# Nanobody mutants at the interface with an Nmd3 domain

The target was the Nmd3 N-terminal domain-containing protein from Archaeoglobales.

Target sequence: MKHPCLVQIRDVDYKKLEDVVNRAGRFNVEVSKVKNGVDIYFDDVNDARVFISNVKKIHNFSIKFSTRFAGVRGGRVRVLFVYCLRGQHF

Starting nanobody, numbered sequentially: QVQLVETGGGLVQTGGSLRLSCKASGRSISDYVMGWFRQAPGKERDFVAKIYASTGDTTYADSVKGRFTISRDNASNMVYLLMNNLKPEDTAVYYCAARPDVRIVSNGANAYLYWGQGTQVTVSS

Structure prediction before any mutation:
């Protein structure tokens, strides 16, 4: 799976959003702007977790973890790991 | 936080030239990757060109290579798109856009945070 982890950033102002995208740029990511934030696709779940650890030290986020079904390959269930980071304070 | 305003669009005949300008305000463009995108009616915004304002490094869509030139002037906070040998298929609304100067693997429009309102370019046969 090329991007096994999605980090969703929601309900942040543009200053915070720009900072988060800048920090994501240290990793091999794909970024998509959405209506109320950005979607950041990581090619490594551990990199995503490092990124989350770094940004939560600087910004207040509520963090929700979930998995999504991403198909079957070679008889194995594939899942997308999803972290939603939602802004709490400005 | 960054405002972008495009100028220089208009009507031009096939084979003609135009220079688009993008004035940025609020922040220095030197911290951004600046891009031009275009959107024909009923289509998605397509990548045209980008420039890393800090280094001057450029990337172009295959359809415009050799015909279009992106440039910038950090001192005046301006980005330009010189369009030569225009074709009817270049007809579109052209948008200036900006994103943080970080490593991102996509040239797609969804990587860009700030957008201008666009300027119409119409190329007649």
């Amino acid at each position: 799976m090329k991007h096994p982890c999605l980090v969703q950033i929601r309900d942040v102002d543009y200053k915070k959003l720009e900072d988060v995208v800048n920090r994501a740029g240290r990793f091999n990511v794909e970024v998509s702007k959405v209506k109320n934030g950005v979607d950041i696709y990581f090619d490594d779940v551990n990199d995503a977790r490092v990124f989350i650890s770094n940004v939560k030290k600087i910004h207040n986020f509520s963090i929700k973890f979930s998995t999504r079904f991403a198909g079957v390959r070679g008889g194995r269930v594939r899942v997308l790991f999803v972290y939603c980071l939602r802004g709490q304070h400005f | 936080q960054v405002q972008l305003v495009e100028t220089g669009g208009g009507l031009v005949q096939t084979g003609g030239s135009l220079r688009l300008s993008c004035k940025a305000s609020g922040r220095s463009i030197s911290d951004y990757v600046m891009g031009w995108f275009r959107q024909a009616p009923g289509k998605e915004r397509d990548f045209v060109a980008k420039i890393y304002a800090s280094t001057g490094d450029t990337t172009y869509a295959d359809s415009v290579k050799g015909r279009f030139t992106i440039s910038r002037d950090n001192a005046s906070n301006m980005v330009y798109l010189l369009m030569n040998n225009l074709k009817p298929e270049d007809t579109a609304v052209y948008y200036c856009a900006a994103r943080p100067d970080v490593r991102i693997v996509s040239n797609g429009a969804n990587a860009y945070l700030y957008w201008g309102q666009g300027t119409q370019v119409t190329v007649s046969s």

All structures and binding effects are computed estimates and would need confirming by experiment.

## The CDR3 loop

The first mutant combined S106->G, N110->A and L113->P in the binder. S106 had grazed target E30, and L113 target Y14, E18 and K33. N110 had rested on target S32 and formed a backbone hydrogen bond with K33. With these changes, predicted binding weakened. No reliable pose emerged; proline may have distorted the loop, but no change was tested alone.

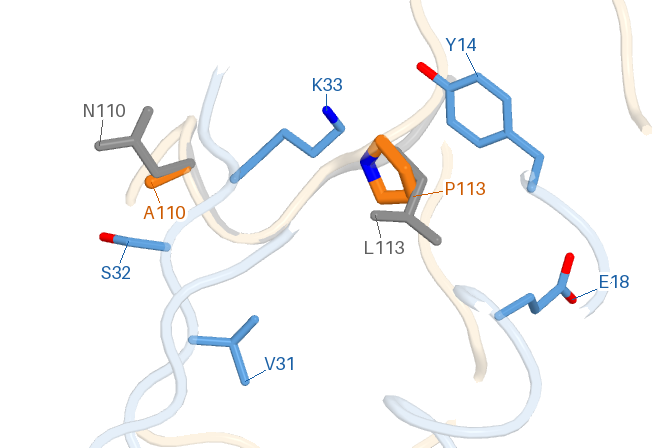
N110->A and L113->P overlaid on the earlier pose near target Y14, E18, S32 and K33, with old side chains gray, new ones orange and target residues blue. Dashes in these pictures mark polar contacts in a single prediction; only those that persist from model to model count as bonds in the text.

The next mutant carried I104->M, S106->K and N110->W. I104 had brushed target V29 and V31, on the same strand that S106 and N110 met. After these changes, the computed affinity was lower. The binder's placement became uncertain, perhaps because larger side chains crowded that strand.

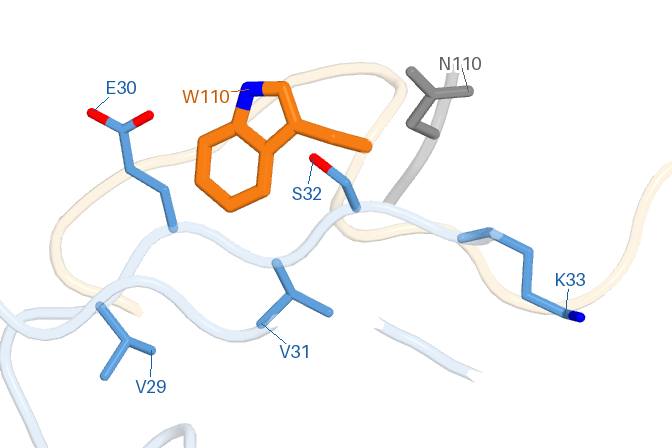
N110->W beside target V31, S32 and K33.

V102->A was then paired with L113->F. V102 had lain against target N22 and G25, while L113 made only glancing contacts. This variant gained predicted affinity and became the best design so far. F113 settled against target Y14, L17, E18, V21, K33 and V38, a largely nonpolar patch between helix and strands that the ring probably filled better than leucine. A102 only skimmed the helix, and binder I104 now packed against target V31. The shares of the two changes could not be separated.

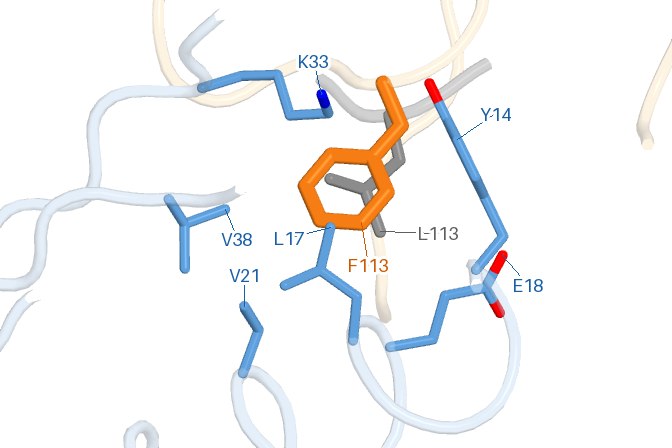
L113->F among target Y14, L17, E18, V21, K33 and V38.

On this new background, A102->F and Y112->W enlarged residues that had lightly touched the target's helix (V21, N22, G25) and its K33, respectively. The model indicated impaired binding. It found no dependable pose, possibly because a ring at 102 had too little room against the helix.

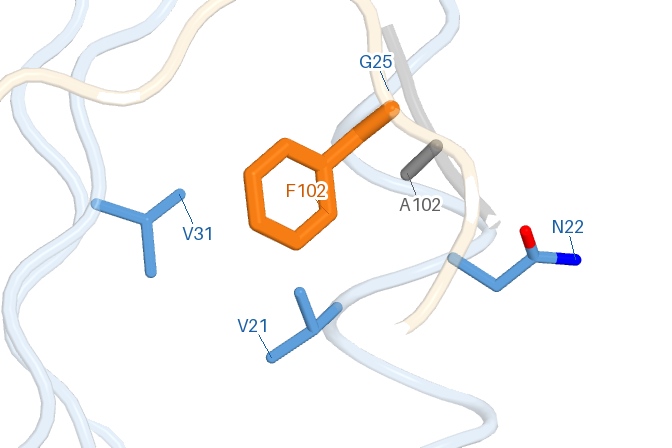
A102->F near target V21, N22 and G25.

## CDR1 and CDR3 along the target helix

R27->G in CDR1 came with Y112->A. R27 had formed a salt bridge with target E18, and Y112 had grazed target K33. With this pair, modelled binding weakened sharply. The pose was unresolved. Losing the salt bridge may have contributed, as may losing the tyrosine's support for the loop.

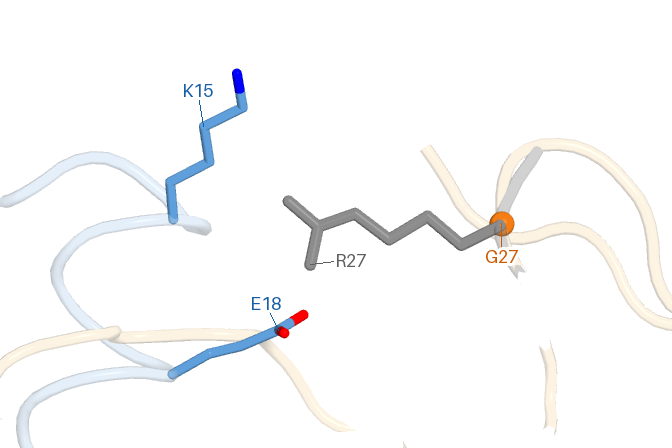
R27->G overlaid on the earlier pose near target K15 and E18.

R103->S and F113->M altered both ends of the helix contact. R103 had leaned on target G25 and hydrogen-bonded to the backbone of G25 and R26; F113 had occupied the nonpolar patch. After these changes, predicted affinity was much lower, with no clear pose. Serine probably lacked arginine's reach, and flexible methionine may have replaced the flat ring poorly.

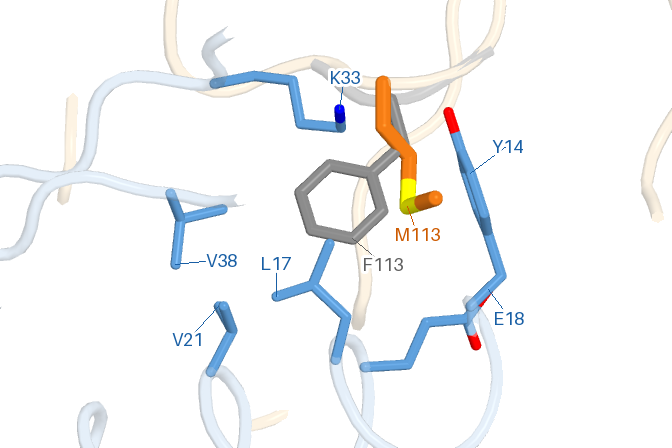
F113->M overlaid on the earlier pose near target Y14, L17, V21 and V38.

Another mutant combined R103->L, I104->L and N110->D, at residues that had met the target's helix end, V31 and S32/K33, respectively. It lost much of its computed affinity and could not be placed reliably. Leucine's side chain cannot hydrogen-bond to backbone carbonyls, a plausible cost at 103, though the other changes may also have mattered.

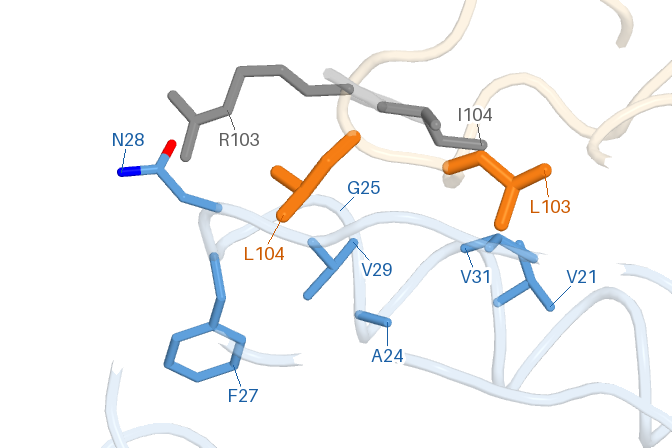
R103->L and I104->L overlaid on the earlier pose near target G25, F27, V29 and V31.

Y32->T in CDR1 was tested with D101->E and F113->L. Y32 had packed and hydrogen-bonded against target E18, D101 had brushed target N22, and F113 had filled the patch. The prediction was impaired binding. T32 made no lasting contact, E101 still only brushed N22, and L113 packed against E18 alone. New packing of binder R27 on E18 and binder P100 on N22 apparently did not offset the vacated patch and the lost tyrosine contacts.

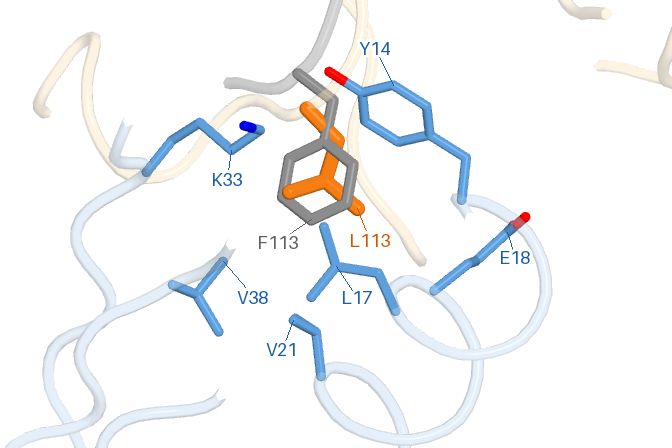
F113->L among target Y14, L17, E18, V21 and V38.

## CDR3 across the helix and adjoining strand

P100->S accompanied V105->I. P100 had rested on target E18 and V21, and V105 had skimmed target N28, V29 and E30. With these changes, predicted binding fell steeply, and no settled pose remained. Removing proline may have loosened the loop while also giving up nonpolar contact.

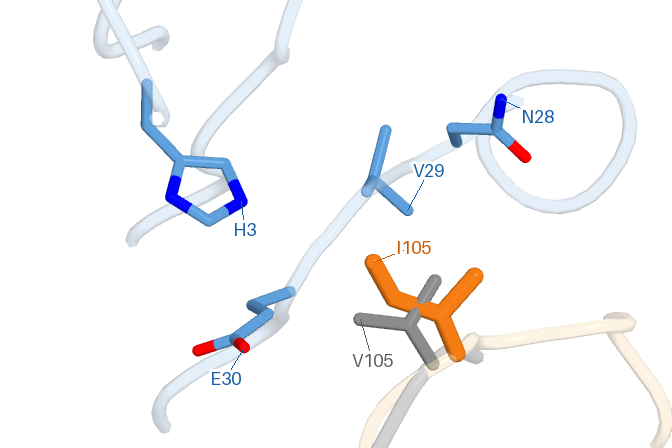
V105->I near target N28, V29 and E30.

R27->S, R103->Y and I104->G replaced the residues that had engaged target E18, the helix-end backbone and V31. Afterwards, the modelled affinity was far lower. The pose was uncertain, consistent with several contacts being disturbed at once.

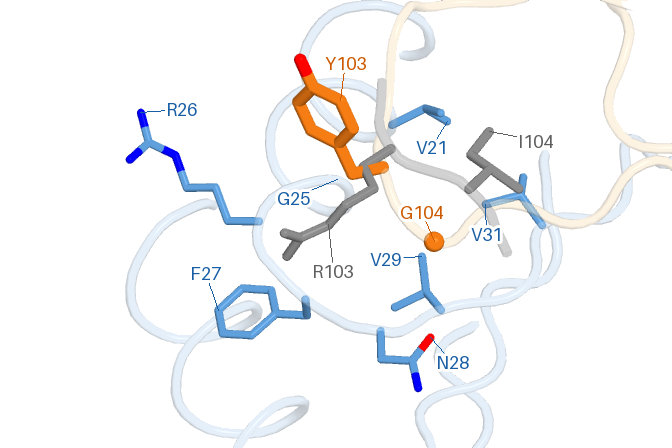
R103->Y and I104->G near target G25, R26, V29 and V31.

R27->N, R103->E and Y112->W again altered both arginines, along with the tyrosine beside target K33. This variant lost a great deal of predicted affinity and had no reliable pose. Carbonyls at the end of a helix tend to favor positive hydrogen-bond donors, so glutamate at 103 was probably a poor match.

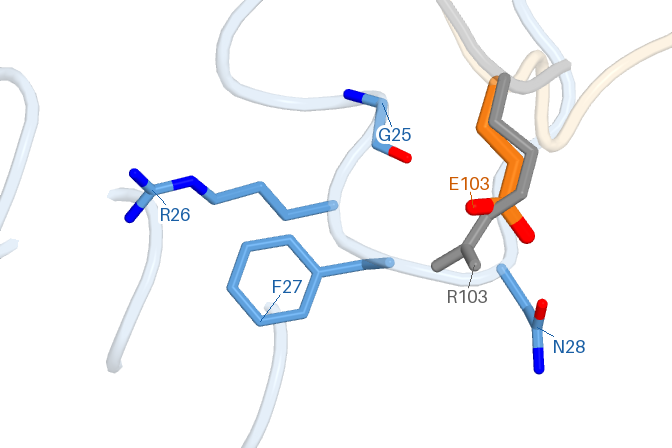
R103->E overlaid on the earlier pose near target G25, R26 and F27.

R103->E was next combined with F113->R, changing the residues at the target's helix end and nonpolar patch. The model returned severely impaired binding, without a credible pose. Besides the likely mismatch at 103, arginine would have put a charge among nonpolar side chains and near target K33.

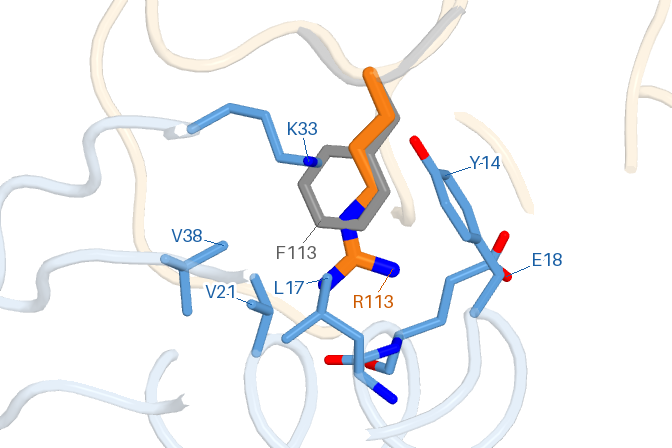
F113->R overlaid on the earlier pose near target L17, V21, K33 and V38.

N110->G and F113->L shrank the residues lying against target S32 and the patch. With both, computed binding weakened greatly, and the placement was unclear. Leucine probably underfilled the patch, while glycine left no side chain to rest on S32.

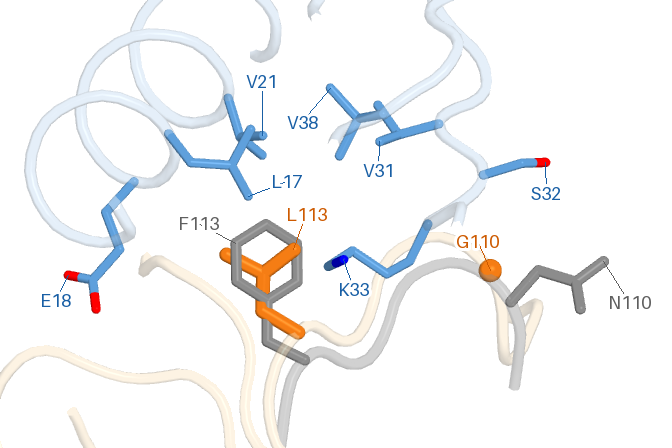
F113->L and N110->G near target V21, S32, K33 and V38.

P100->V, A102->H and R103->L changed the stretch that had followed the target's helix from E18 to R26. After these changes, predicted affinity was much lower. No pose was dependable; added bulk at 102, lost rigidity at 100 and lost hydrogen bonds at 103 were all possible causes.

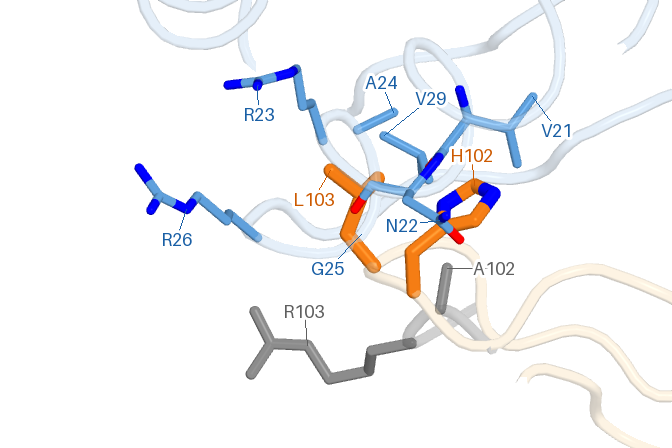
A102->H and R103->L overlaid on the earlier pose near target N22, G25 and R26.

## CDR3 along target V29 to K33

V105->T, A111->N and Y112->K replaced residues that had only grazed target N28 to E30, V31 and K33, respectively. The variant lost much of its modelled affinity and lacked a clear pose. Such light contacts did not explain the loss, although A111 and Y112 may have helped shape the loop.

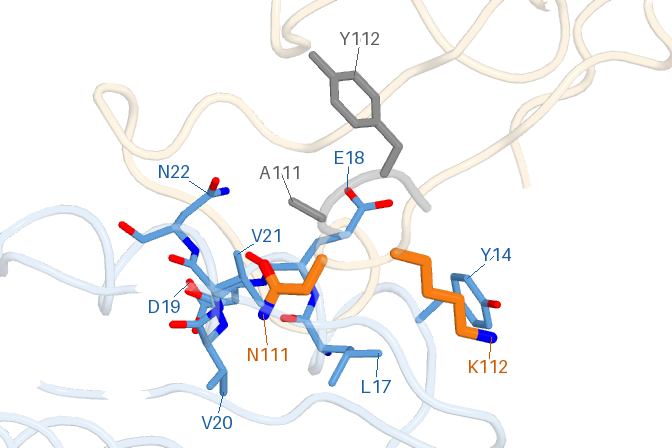
A111->N and Y112->K overlaid on the earlier pose near target E18, V21 and N22.

A102->G, V105->T and N110->A were then combined. A102 had skimmed the target's helix, V105 had skimmed N28 to E30, and N110 had held S32 and the K33 backbone. The model predicted greatly improved binding, making this the best design so far.

T105 paired its backbone with target V29 and made a further hydrogen bond to that backbone, which valine's side chain could not supply. A110 packed against target S32 and K33, and G102 just grazed G25. Binder R103 gained a backbone bond to target G25 and packing on N28, and binder P100 packed on N22. Binder R27 and Y32 both let go of target E18, so those CDR1 contacts were dispensable here. The smaller residues probably let CDR3 lie closer to the strand. T105 and A110 had each appeared in a poorer mutant, so the gain could be assigned only to the combination.

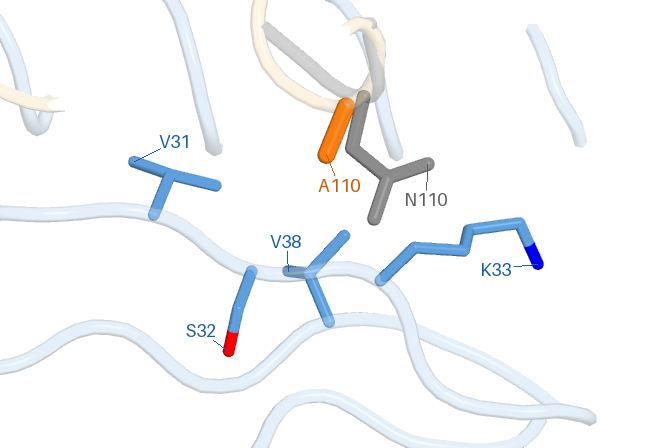
N110->A near target V31, S32 and K33, with the old binder overlaid on the new pose.

From that design, T105->V, A110->N and F113->L restored the starting residues. T105 had bonded to target V29, A110 had rested on S32 and K33, and F113 had packed against Y14, L17, E18 and V21, with a backbone hydrogen bond to Y14. With these changes, predicted binding weakened sharply, and no reliable pose remained. Only G102 now differed from the start, suggesting that glycine alone could not sustain the interface.

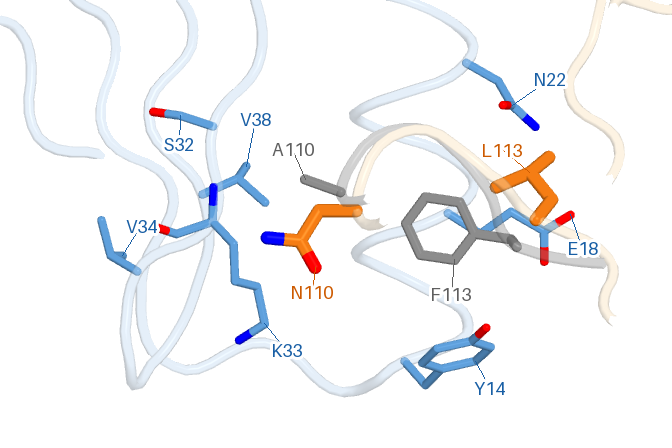
F113->L and A110->N overlaid on the earlier pose near target Y14, E18, S32 and K33.

## The interface as a whole

The best design overall carried V102->G, V105->T, N110->A and L113->F. It was predicted to bind far better than the start, with moderate confidence in its interface.

Final sequence: QVQLVETGGGLVQTGGSLRLSCKASGRSISDYVMGWFRQAPGKERDFVAKIYASTGDTTYADSVKGRFTISRDNASNMVYLLMNNLKPEDTAVYYCAARPDGRITSNGAAAYFYWGQGTQVTVSS

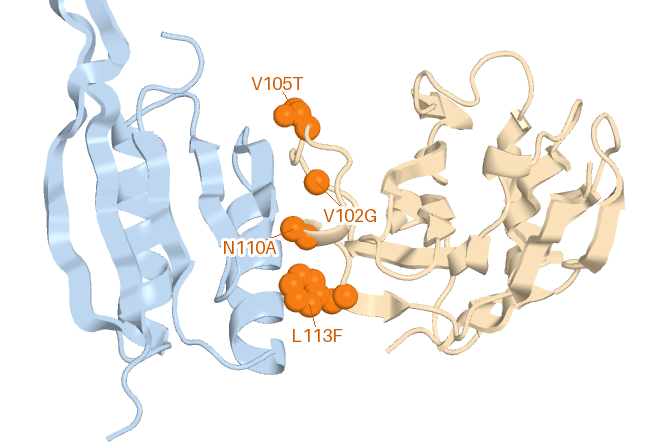
The final complex, with the target pale blue, the binder pale orange and side chains that differ from the start as orange spheres.

The predictions favored a CDR3 that spanned the target's helix and adjoining strand, although every mutant carried several changes and individual preferences remain inferences. At the helix, they favored an aromatic ring at binder 113 against target Y14, L17 and V21, with Y114 hydrogen-bonding to E18 and P100 resting on N22. Binder 102 was best kept small, and arginine at 103 suited the exposed backbone around target G25 and R26. Along the strand, the model favored nonpolar I104 against target V29 and V31, small polar T105 and S106 bonding to their backbones, and alanine at 110 against S32 and K33.

The predictions argued against bulk at binder 102 or 110, a nonaromatic residue at 113, and replacing P100, R103, I104 or Y112.